Nanobody design against a GRAM domain-containing protein from Bacteroidota

The surface that the nanobody covers on this GRAM domain-containing protein from Bacteroidota is made of beta strands and their adjoining loops, with a mixture of polar, charged and hydrophobic side chains. All structures and effects described here come from computed models of the interface, and none is measured.

Target sequence: MMTVKLYENETVLKAANTSYYDSTAQVDGKLILTNQRIYFKTMTEEKKHIDFEILPNQIKEVMFFNTWKIIPNGLSVITKEGKELKFLVKNRDQWCLMINKMY

Starting nanobody (VHH) sequence: QVQLQESGGGLVQAGGSLRLSCTASGRTFSSYDMGWFRQAPGKDREFVAAILTIDDDTDNAGSVKGRFTISRDNAKNTVYLQMNSLKPEDTAVYYCAAERIDGLPGSPSIIYWGQGTQVTVSS

A model of the two together, with the target as the first chain:
């Protein structure tokens, strides 16, 4: 069973199934936005070590990319350390607006 | 790496239906976003439909919306394109494609293409 432990006073604002892309693999999971962080939770417990969070002070910018160069479903979170965390989501404009309010 | 093989093309009369299949080999289908493109003689290759790995969400080009349906069967590593109400302007070579998004910053995605299957719609 997939669970995310919330911090004190933490409230989930948006969540969706997503595919996350790192340099070595595509990983399916949930992208979760709370009032305190962005959290990626892998779909299975076997891959729990891949789960991560993005704190607001780590975010440099949010950018879009298109799959097949035309489908507007790509969302990148660029960190201040230079990482690009790539996700496929529906309604990426709403994700972008909400994330931009937190950093 | 993934290798893609299309099948199901052929000659059909206007108003008819065809179902294209694309089978992946060498790795699981479930790791890729899959799509169909087509290229008519003298024209650029154009997007037809795509299906995502997560939730099997689909997207179709406006010219085929309501007539073509993309679907997938991950157990068979196969994506399908059901083409209904075919028109002569649907005549083209249809290509199956798989897209892998590179996780490296600024890297372009990688697209693997099939060899194509001819669809000809007679009036």
């Amino acid at each position: 069973m997939m669970t995310v432990k919330l911090y004190e006073n933490e409230t989930v604002l948006k969540a969706a199934n997503t595919s996350y892309y790192d340099s070595t693999a595509q990983v399916d999971g949930k992208l979760i936005l709370t009032n305190q962080r962005i959290y990626f939770k892998t779909m299975t417990e076997e891959k729990k070590h891949i789960d991560f969070e993005i704190l607001p002070n780590q975010i440099k910018e949010v950018m879009f990319f298109n799959t097949w160069k035309i489908i507007p479903n790509g969302l990148s979170v660029i960190t201040k350390e230079g990482k690009e965390l790539k996700f496929l989501v529906k309604n990426r404009d709403q994700w972008c607006l909400m994330i931009n309010k937190m950093y | 790496q993934v290798q893609l093989q299309e099948s199901g093309g052929g000659l059909v009369q206007a108003g008819g239906s065809l179902r294209l299949s694309c089978t992946a080999s060498g790795r699981t289908f479930s790791s890729y976003d899959m799509g169909w493109f087509r290229q008519a003689p003298g024209k650029d290759r154009e997007f037809v439909a795509a299906i995502l790995t997560i939730d099997d969400d689909t997207d179709n080009a406006g010219s085929v919306k309501g007539r073509f349906t993309i679907s997938r069967d991950n157990a068979k590593n196969t994506v399908y394109l059901q083409m209904n109400s075919l028109k002569p302007e649907d005549t083209a070579v249809y290509y199956c494609a798989a897209e892998r998004i590179d996780g490296l910053p600024g890297s372009p995605s990688i697209i693997y293409w099939g060899q194509g299957t001819q669809v000809t719609v007679s009036s």

Residues are numbered sequentially along each chain, without an antibody numbering scheme, and belong to the binder unless marked as the target's. Each variant is made from the best design so far, called the template, and compared with it.

The first variant combines Leu52Tyr in CDR2 with Ser107Ala in CDR3, and predicted affinity is much higher. The starting design cannot be placed reliably on the target, whereas this one has a defined pose. Tyr52 hydrogen-bonds to target Thr67 and lies against target Thr67, Trp68 and Leu88, while Ala107 only grazes target Lys86. An aromatic ring with a hydroxyl plausibly suits this largely hydrophobic patch, though the credit cannot be divided between the replacements. Both enter the template.

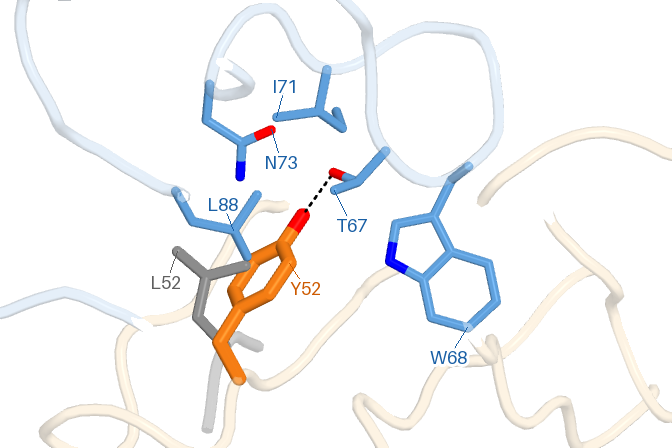
Leu52Tyr near target Thr67, Trp68 and Leu88, with the old side chain in gray, the new one in orange and target residues in blue. Here and below, any dashes link polar atoms that lie close in one sampled model; the discussion ignores those that don't recur across predictions.

Tyr32Thr in CDR1 together with Glu99His in CDR3 is expected to hurt. Position 32 makes only light contact with target Gln26 either way. Glu99 rests against target Thr67 and Trp68 and hydrogen-bonds to the backbone of that tryptophan. Histidine keeps the packing but loses the bond, and Tyr52 stops packing against target Thr67. These losses may explain the result, although Tyr32Thr could contribute. The template is unchanged.

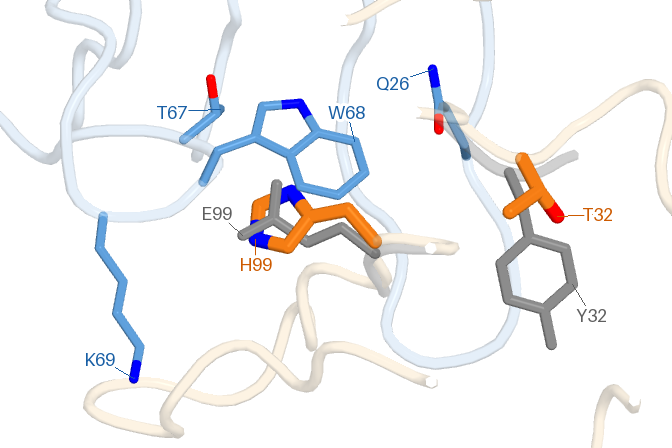
Glu99His and Tyr32Thr with target Gln26, Thr67, Trp68 and Lys69.

With Asp55Thr in CDR2 and Leu104Lys in CDR3, predicted affinity is about the same. Asp55 packs against target Asn17 and hydrogen-bonds to it, whereas threonine merely brushes target Ser19 and Asp28. Position 104 stays peripheral. Asp33 and Thr53 lose hydrogen bonds, but Ile54 gains packing with target Ser19, Tyr21 and Gln26, so gains and losses may cancel. Neither replacement is kept.

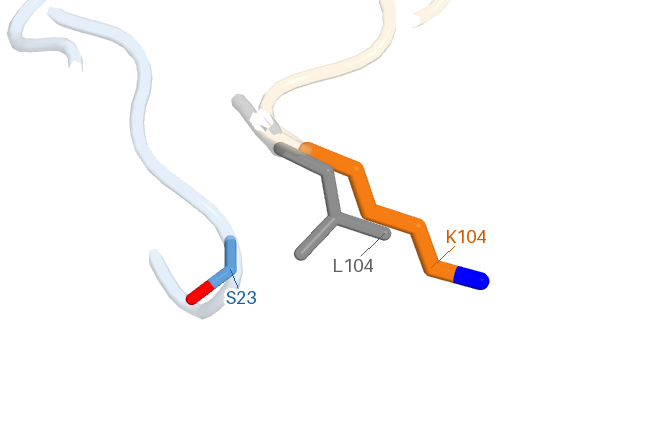
Leu104Lys beside target Ser23.

Gly35Thr, alone in CDR1, is predicted to weaken binding greatly. Gly35 sits just within reach of target Trp68, and with threonine there the complex has no reliable pose. Glycine has no side chain, so a reasonable inference is that a branched one takes up space needed by the tryptophan or by neighbouring binder residues. Gly35 stays.

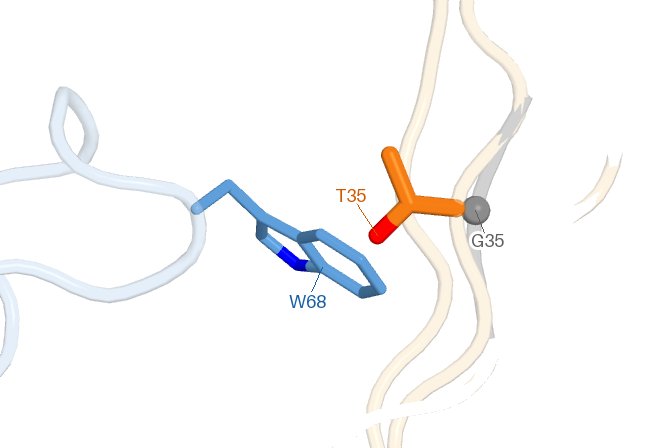
Gly35Thr laid onto the template's pose, next to target Trp68.

The pair Ile54Leu in CDR2 and Leu104Ile in CDR3 lowers predicted affinity. Leucine at 54 meets target Asn17, Thr18 and Asp28 just as isoleucine does, and position 104 remains marginal. Next door, however, Thr53 loses its hydrogen bonds to target Ser19 and Asp28. Moving the branch point of side chain 54 may shift CDR2 enough to spoil them, though the replacement is not tested alone. Both are dropped.

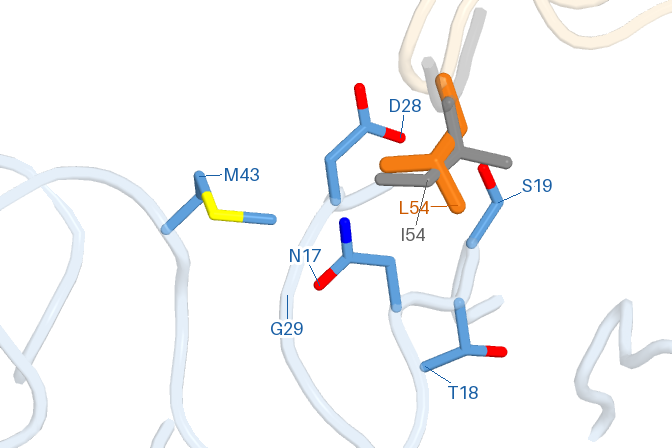
Ile54Leu among target Asn17, Thr18, Ser19 and Asp28.

For Glu99Asp on its own, predicted affinity is much lower. Aspartate retains the negative charge, the packing against target Trp68 and the hydrogen bond to its backbone. It is one methylene shorter, however, and no longer packs against target Thr67. This suggests that the position needs glutamate's reach and that the same charge is not enough. The template keeps Glu99.

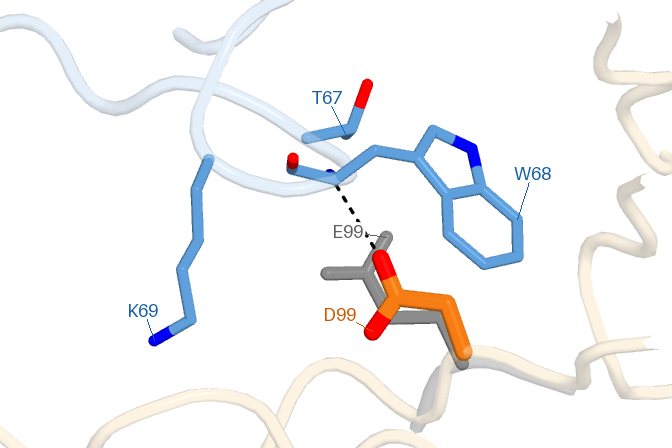
Glu99Asp with target Thr67, Trp68 and Lys69.

Ser31Thr in CDR1 and Asp102Ser in CDR3 are together expected to help. The contacts do not show why: position 31 lies at the edge of target Gln26 before and after, and position 102 keeps its backbone hydrogen bond to target Lys86. Removing a negative charge or adjusting a loop's preferred shape could matter, but neither replacement is isolated. Both are carried forward.

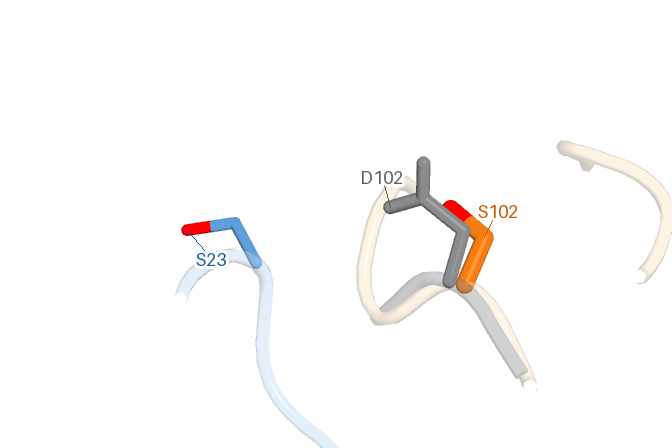
Asp102Ser near target Ser23.

Making Glu99Leu and Ile101Phe together in CDR3 lowers predicted affinity sharply. Leu99 still touches target Trp68, but its side chain cannot hydrogen-bond and it loses target Thr67. Ile101 fits against target Tyr21, Phe65 and Leu88, and the larger phenylalanine exchanges the last of these for target Thr67. Tyr52 also loses its packing with that threonine, and Ala107 its backbone hydrogen bond to target Lys86. The added hydrophobic bulk seems to disturb the fit, and the variant is set aside.

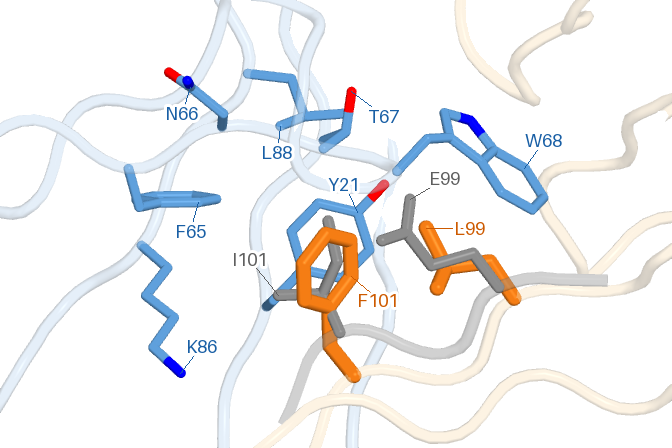
Ile101Phe and Glu99Leu with target Tyr21, Phe65, Thr67, Trp68 and Leu88.

Gly35Asp is expected to hurt severely. As with threonine, the glycine's light contact with target Trp68 gives way to a complex that cannot be modelled with confidence. Burying a carboxylate would be costly, but a neutral side chain fares similarly, so lack of room is the simpler inference. The template does not change.

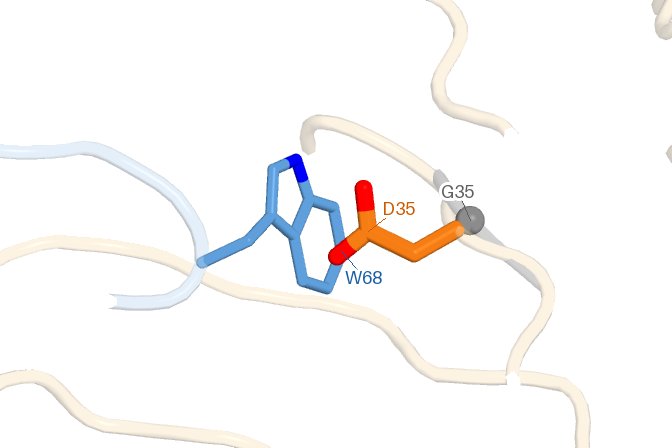
Gly35Asp superposed on the template's pose, with target Trp68.

The single replacement Asp33Asn in CDR1 is predicted to strengthen binding. Asp33 hydrogen-bonds to target Tyr21, while asparagine only skims target Tyr21, Trp68 and Leu88, so the contacts alone do not account for the gain. Charged groups are costly to remove from water, and a neutral amide of similar size may sit more easily beside these aromatic and aliphatic residues. Asn33 joins the template.

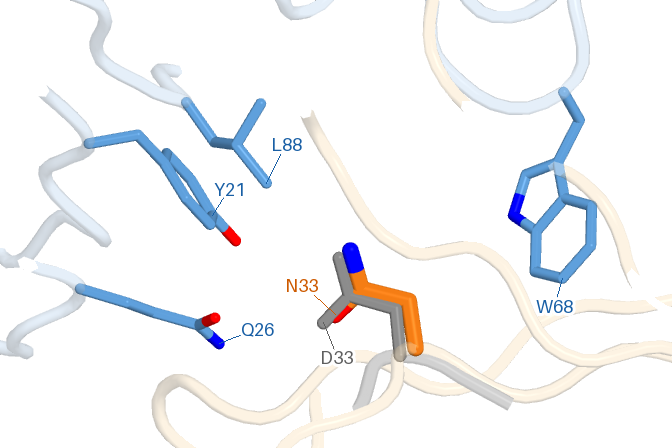
Asp33Asn with target Tyr21, Gln26, Trp68 and Leu88.

Glu99Tyr gives a much lower predicted affinity. Tyrosine reproduces glutamate's packing with target Thr67 and Trp68, and even the hydrogen bond to the tryptophan's backbone. The changes appear elsewhere: Tyr52 loses packing with target Thr67 and Leu88, and Ala107 loses its bond to target Lys86. New contacts from Asn33 to target Tyr21 and from Leu104 to target Ser23 do not compensate. The bulky ring probably displaces its neighbours, and Glu99 is retained.

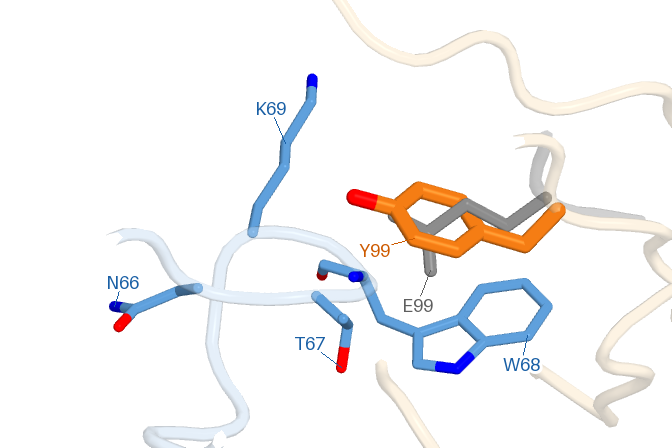
Glu99Tyr beside target Asn66, Thr67, Trp68 and Lys69.

A variant with Gly103Ser and Ile111Leu, both in CDR3, is predicted to weaken binding. Gly103 forms a backbone-to-backbone hydrogen bond with target Ser23. Serine gives this up for packing against target Asp22 and Ser23, and Thr31 loses a backbone hydrogen bond to target Gln26. Position 111 contacts target Trp68 with either side chain. Glycine's flexibility may suit this stretch of loop, though Ile111Leu may share the cost. Neither is adopted.

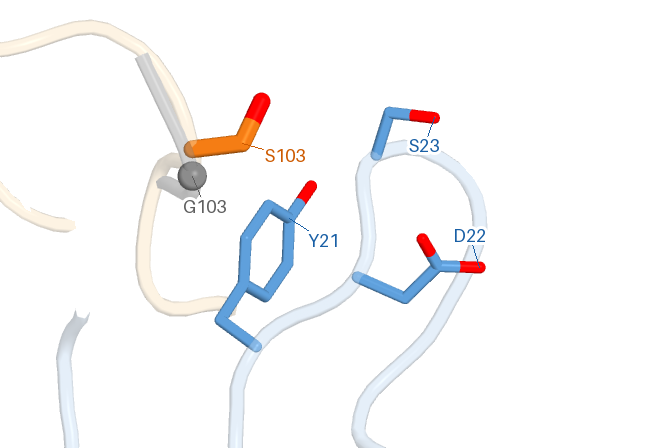
Gly103Ser with target Tyr21, Asp22 and Ser23.

When Gly35Pro is paired with Ser102Ala, predicted affinity falls steeply. No dependable pose remains in which to follow the contact of position 35 with target Trp68 or the backbone bond from 102 to target Lys86. Proline adds bulk and removes a backbone hydrogen-bond donor, and the earlier results at 35 make it the likelier cause. The template stays as it is.

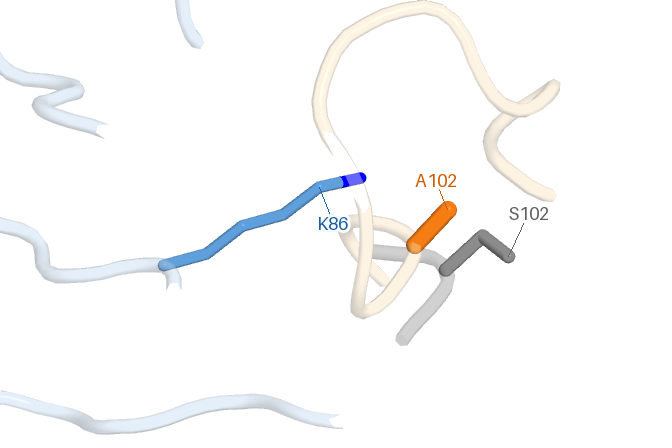
Ser102Ala laid onto the template's pose, near target Lys86.

Gly103Lys with Pro105Val in CDR3 is expected to hurt. Lys103 leans on target Ser23 without the glycine's backbone bond, while valine keeps proline's contact with target Glu84. Asn33 gains packing with target Trp68, but Ile101 loses target Leu88 and Ala107 loses its bond to target Lys86. Glycine and proline both strongly influence backbone shape, so replacing them may reshape the loop. Both original residues remain.

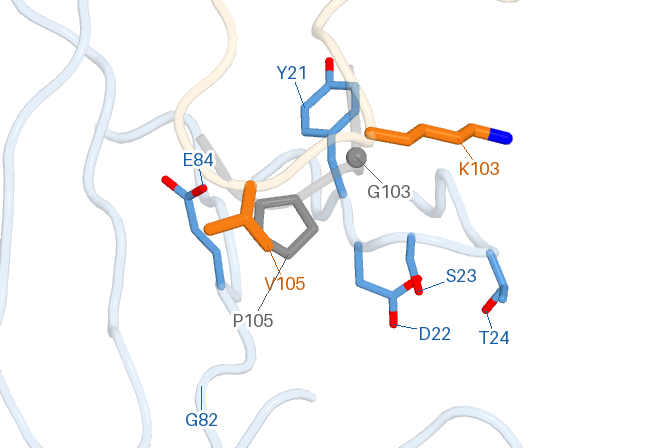
Gly103Lys and Pro105Val with target Asp22, Ser23 and Glu84.

Combining Glu99Leu with Gly103Lys is predicted to weaken binding greatly. Here Lys103 keeps the backbone bond to target Ser23 and adds packing with target Asp22 and Ser23. Leu99 contacts target Thr67 and Trp68 but lacks glutamate's hydrogen bond. Asn33 gains a bond to target Tyr21, while Tyr52 again loses packing with target Thr67, and Ala107 its bond to target Lys86. The large drop resembles others at 99, which points to the leucine without proving it responsible. The variant is discarded.

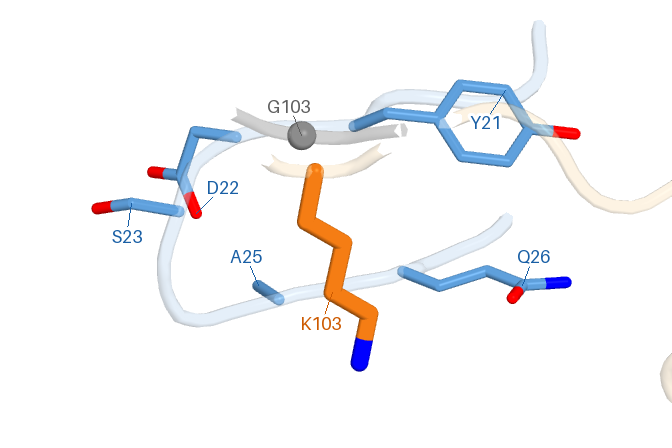
Gly103Lys among target Tyr21, Asp22, Ser23 and Gln26.

With Thr31Glu and Gly103Tyr, predicted affinity is lower. Each position gives up a backbone hydrogen bond: Glu31 is left in faint contact with target Gln26, and Tyr103 lies against target Asp22 and Ser23 without bonding to the serine. Ile101 also loses target Leu88, and Ala107 its bond to target Lys86. The new aromatic packing apparently does not repay these losses, and neither replacement is kept.

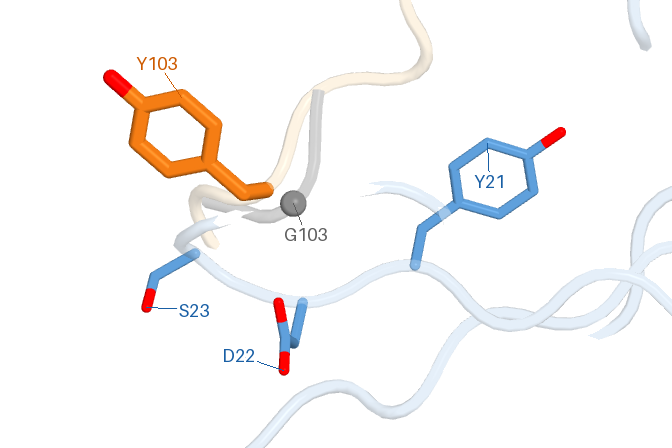
Gly103Tyr next to target Tyr21, Asp22 and Ser23.

Ile54Asn alongside Gly103Tyr is expected to hurt. Isoleucine's packing against target Asn17, Thr18 and Asp28 shrinks to glancing contacts, and Tyr103 again trades the backbone bond for packing. Asn33, Tyr52 and Thr53 gain contacts, but Asp55 loses its hold on target Asn17 and Thr31 its bond to target Gln26. Even this polar patch may be better covered by a well-shaped nonpolar side chain, although the effects are not separated. The template is retained.

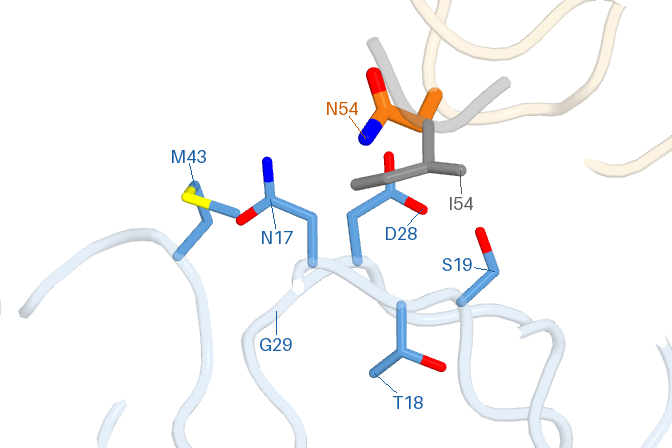
Ile54Asn with target Asn17, Thr18, Ser19 and Asp28.

Asn33Asp plus Ile54Leu gives a lower predicted affinity. Both positions keep their contacts, 33 lightly with target Tyr21, Trp68 and Leu88, and 54 more closely with target Asn17, Thr18 and Asp28. As in the earlier Leu54 variant, Thr53 loses its bonds to target Ser19 and Asp28, and here Asp55 also loses packing with target Asn17. The restored charge and a shifted CDR2 could both contribute. Neither replacement is carried forward.

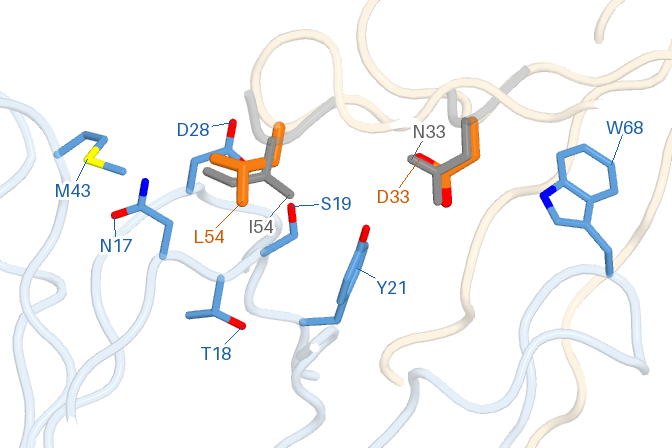
Ile54Leu and Asn33Asp with target Asn17, Thr18, Tyr21, Asp28 and Trp68.

The best design overall carries Ser31Thr, Asp33Asn, Leu52Tyr, Asp102Ser and Ser107Ala. Its predicted affinity is much higher than that of the starting design, and its interface is modelled with confidence.

Final sequence: QVQLQESGGGLVQAGGSLRLSCTASGRTFSTYNMGWFRQAPGKDREFVAAIYTIDDDTDNAGSVKGRFTISRDNAKNTVYLQMNSLKPEDTAVYYCAAERISGLPGAPSIIYWGQGTQVTVSS

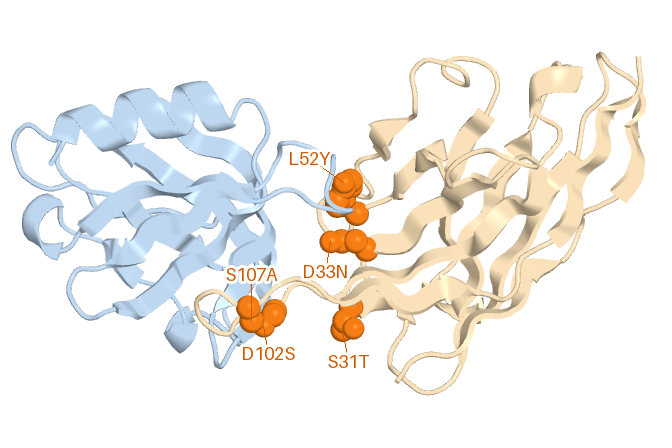
The whole final complex, with the target in pale blue, the binder in pale orange and the side chains that differ from the start as orange spheres.

The predictions favor a binder that fits closely around target Trp68. Framework Phe37 and Phe47 join Ala50, Ala97, Glu99 and Ile111 against it, and nearby position 35 is best left as glycine, apparently to leave room. Position 99 favors glutamate, which reaches target Thr67 and bonds to the tryptophan's backbone without the bulk of a ring. Tyr52 supplies both packing and a hydrogen bond at target Thr67, Ile101 covers target Tyr21, Phe65 and Leu88, and position 33 does better as a neutral amide than as an acid.

Around this core, the favored CDR2 has beta-branched Ile54 for packing and Thr53 for hydrogen bonds to target Ser19 and Asp28. Asp57 forms a salt bridge with target Lys90, while positions 55 and 104 appear more tolerant. CDR3 attaches through its backbone, from Ser102 and Ala107 to target Lys86, Gly103 to target Ser23, and Gly106 to target Glu84. The predictions argue most strongly against a side chain at 35 and against a shorter, bulkier or nonpolar residue at 99. They also disfavor a negative charge at 33 and, on the evidence of paired replacements only, any of the tested alternatives to Ile54 or Gly103.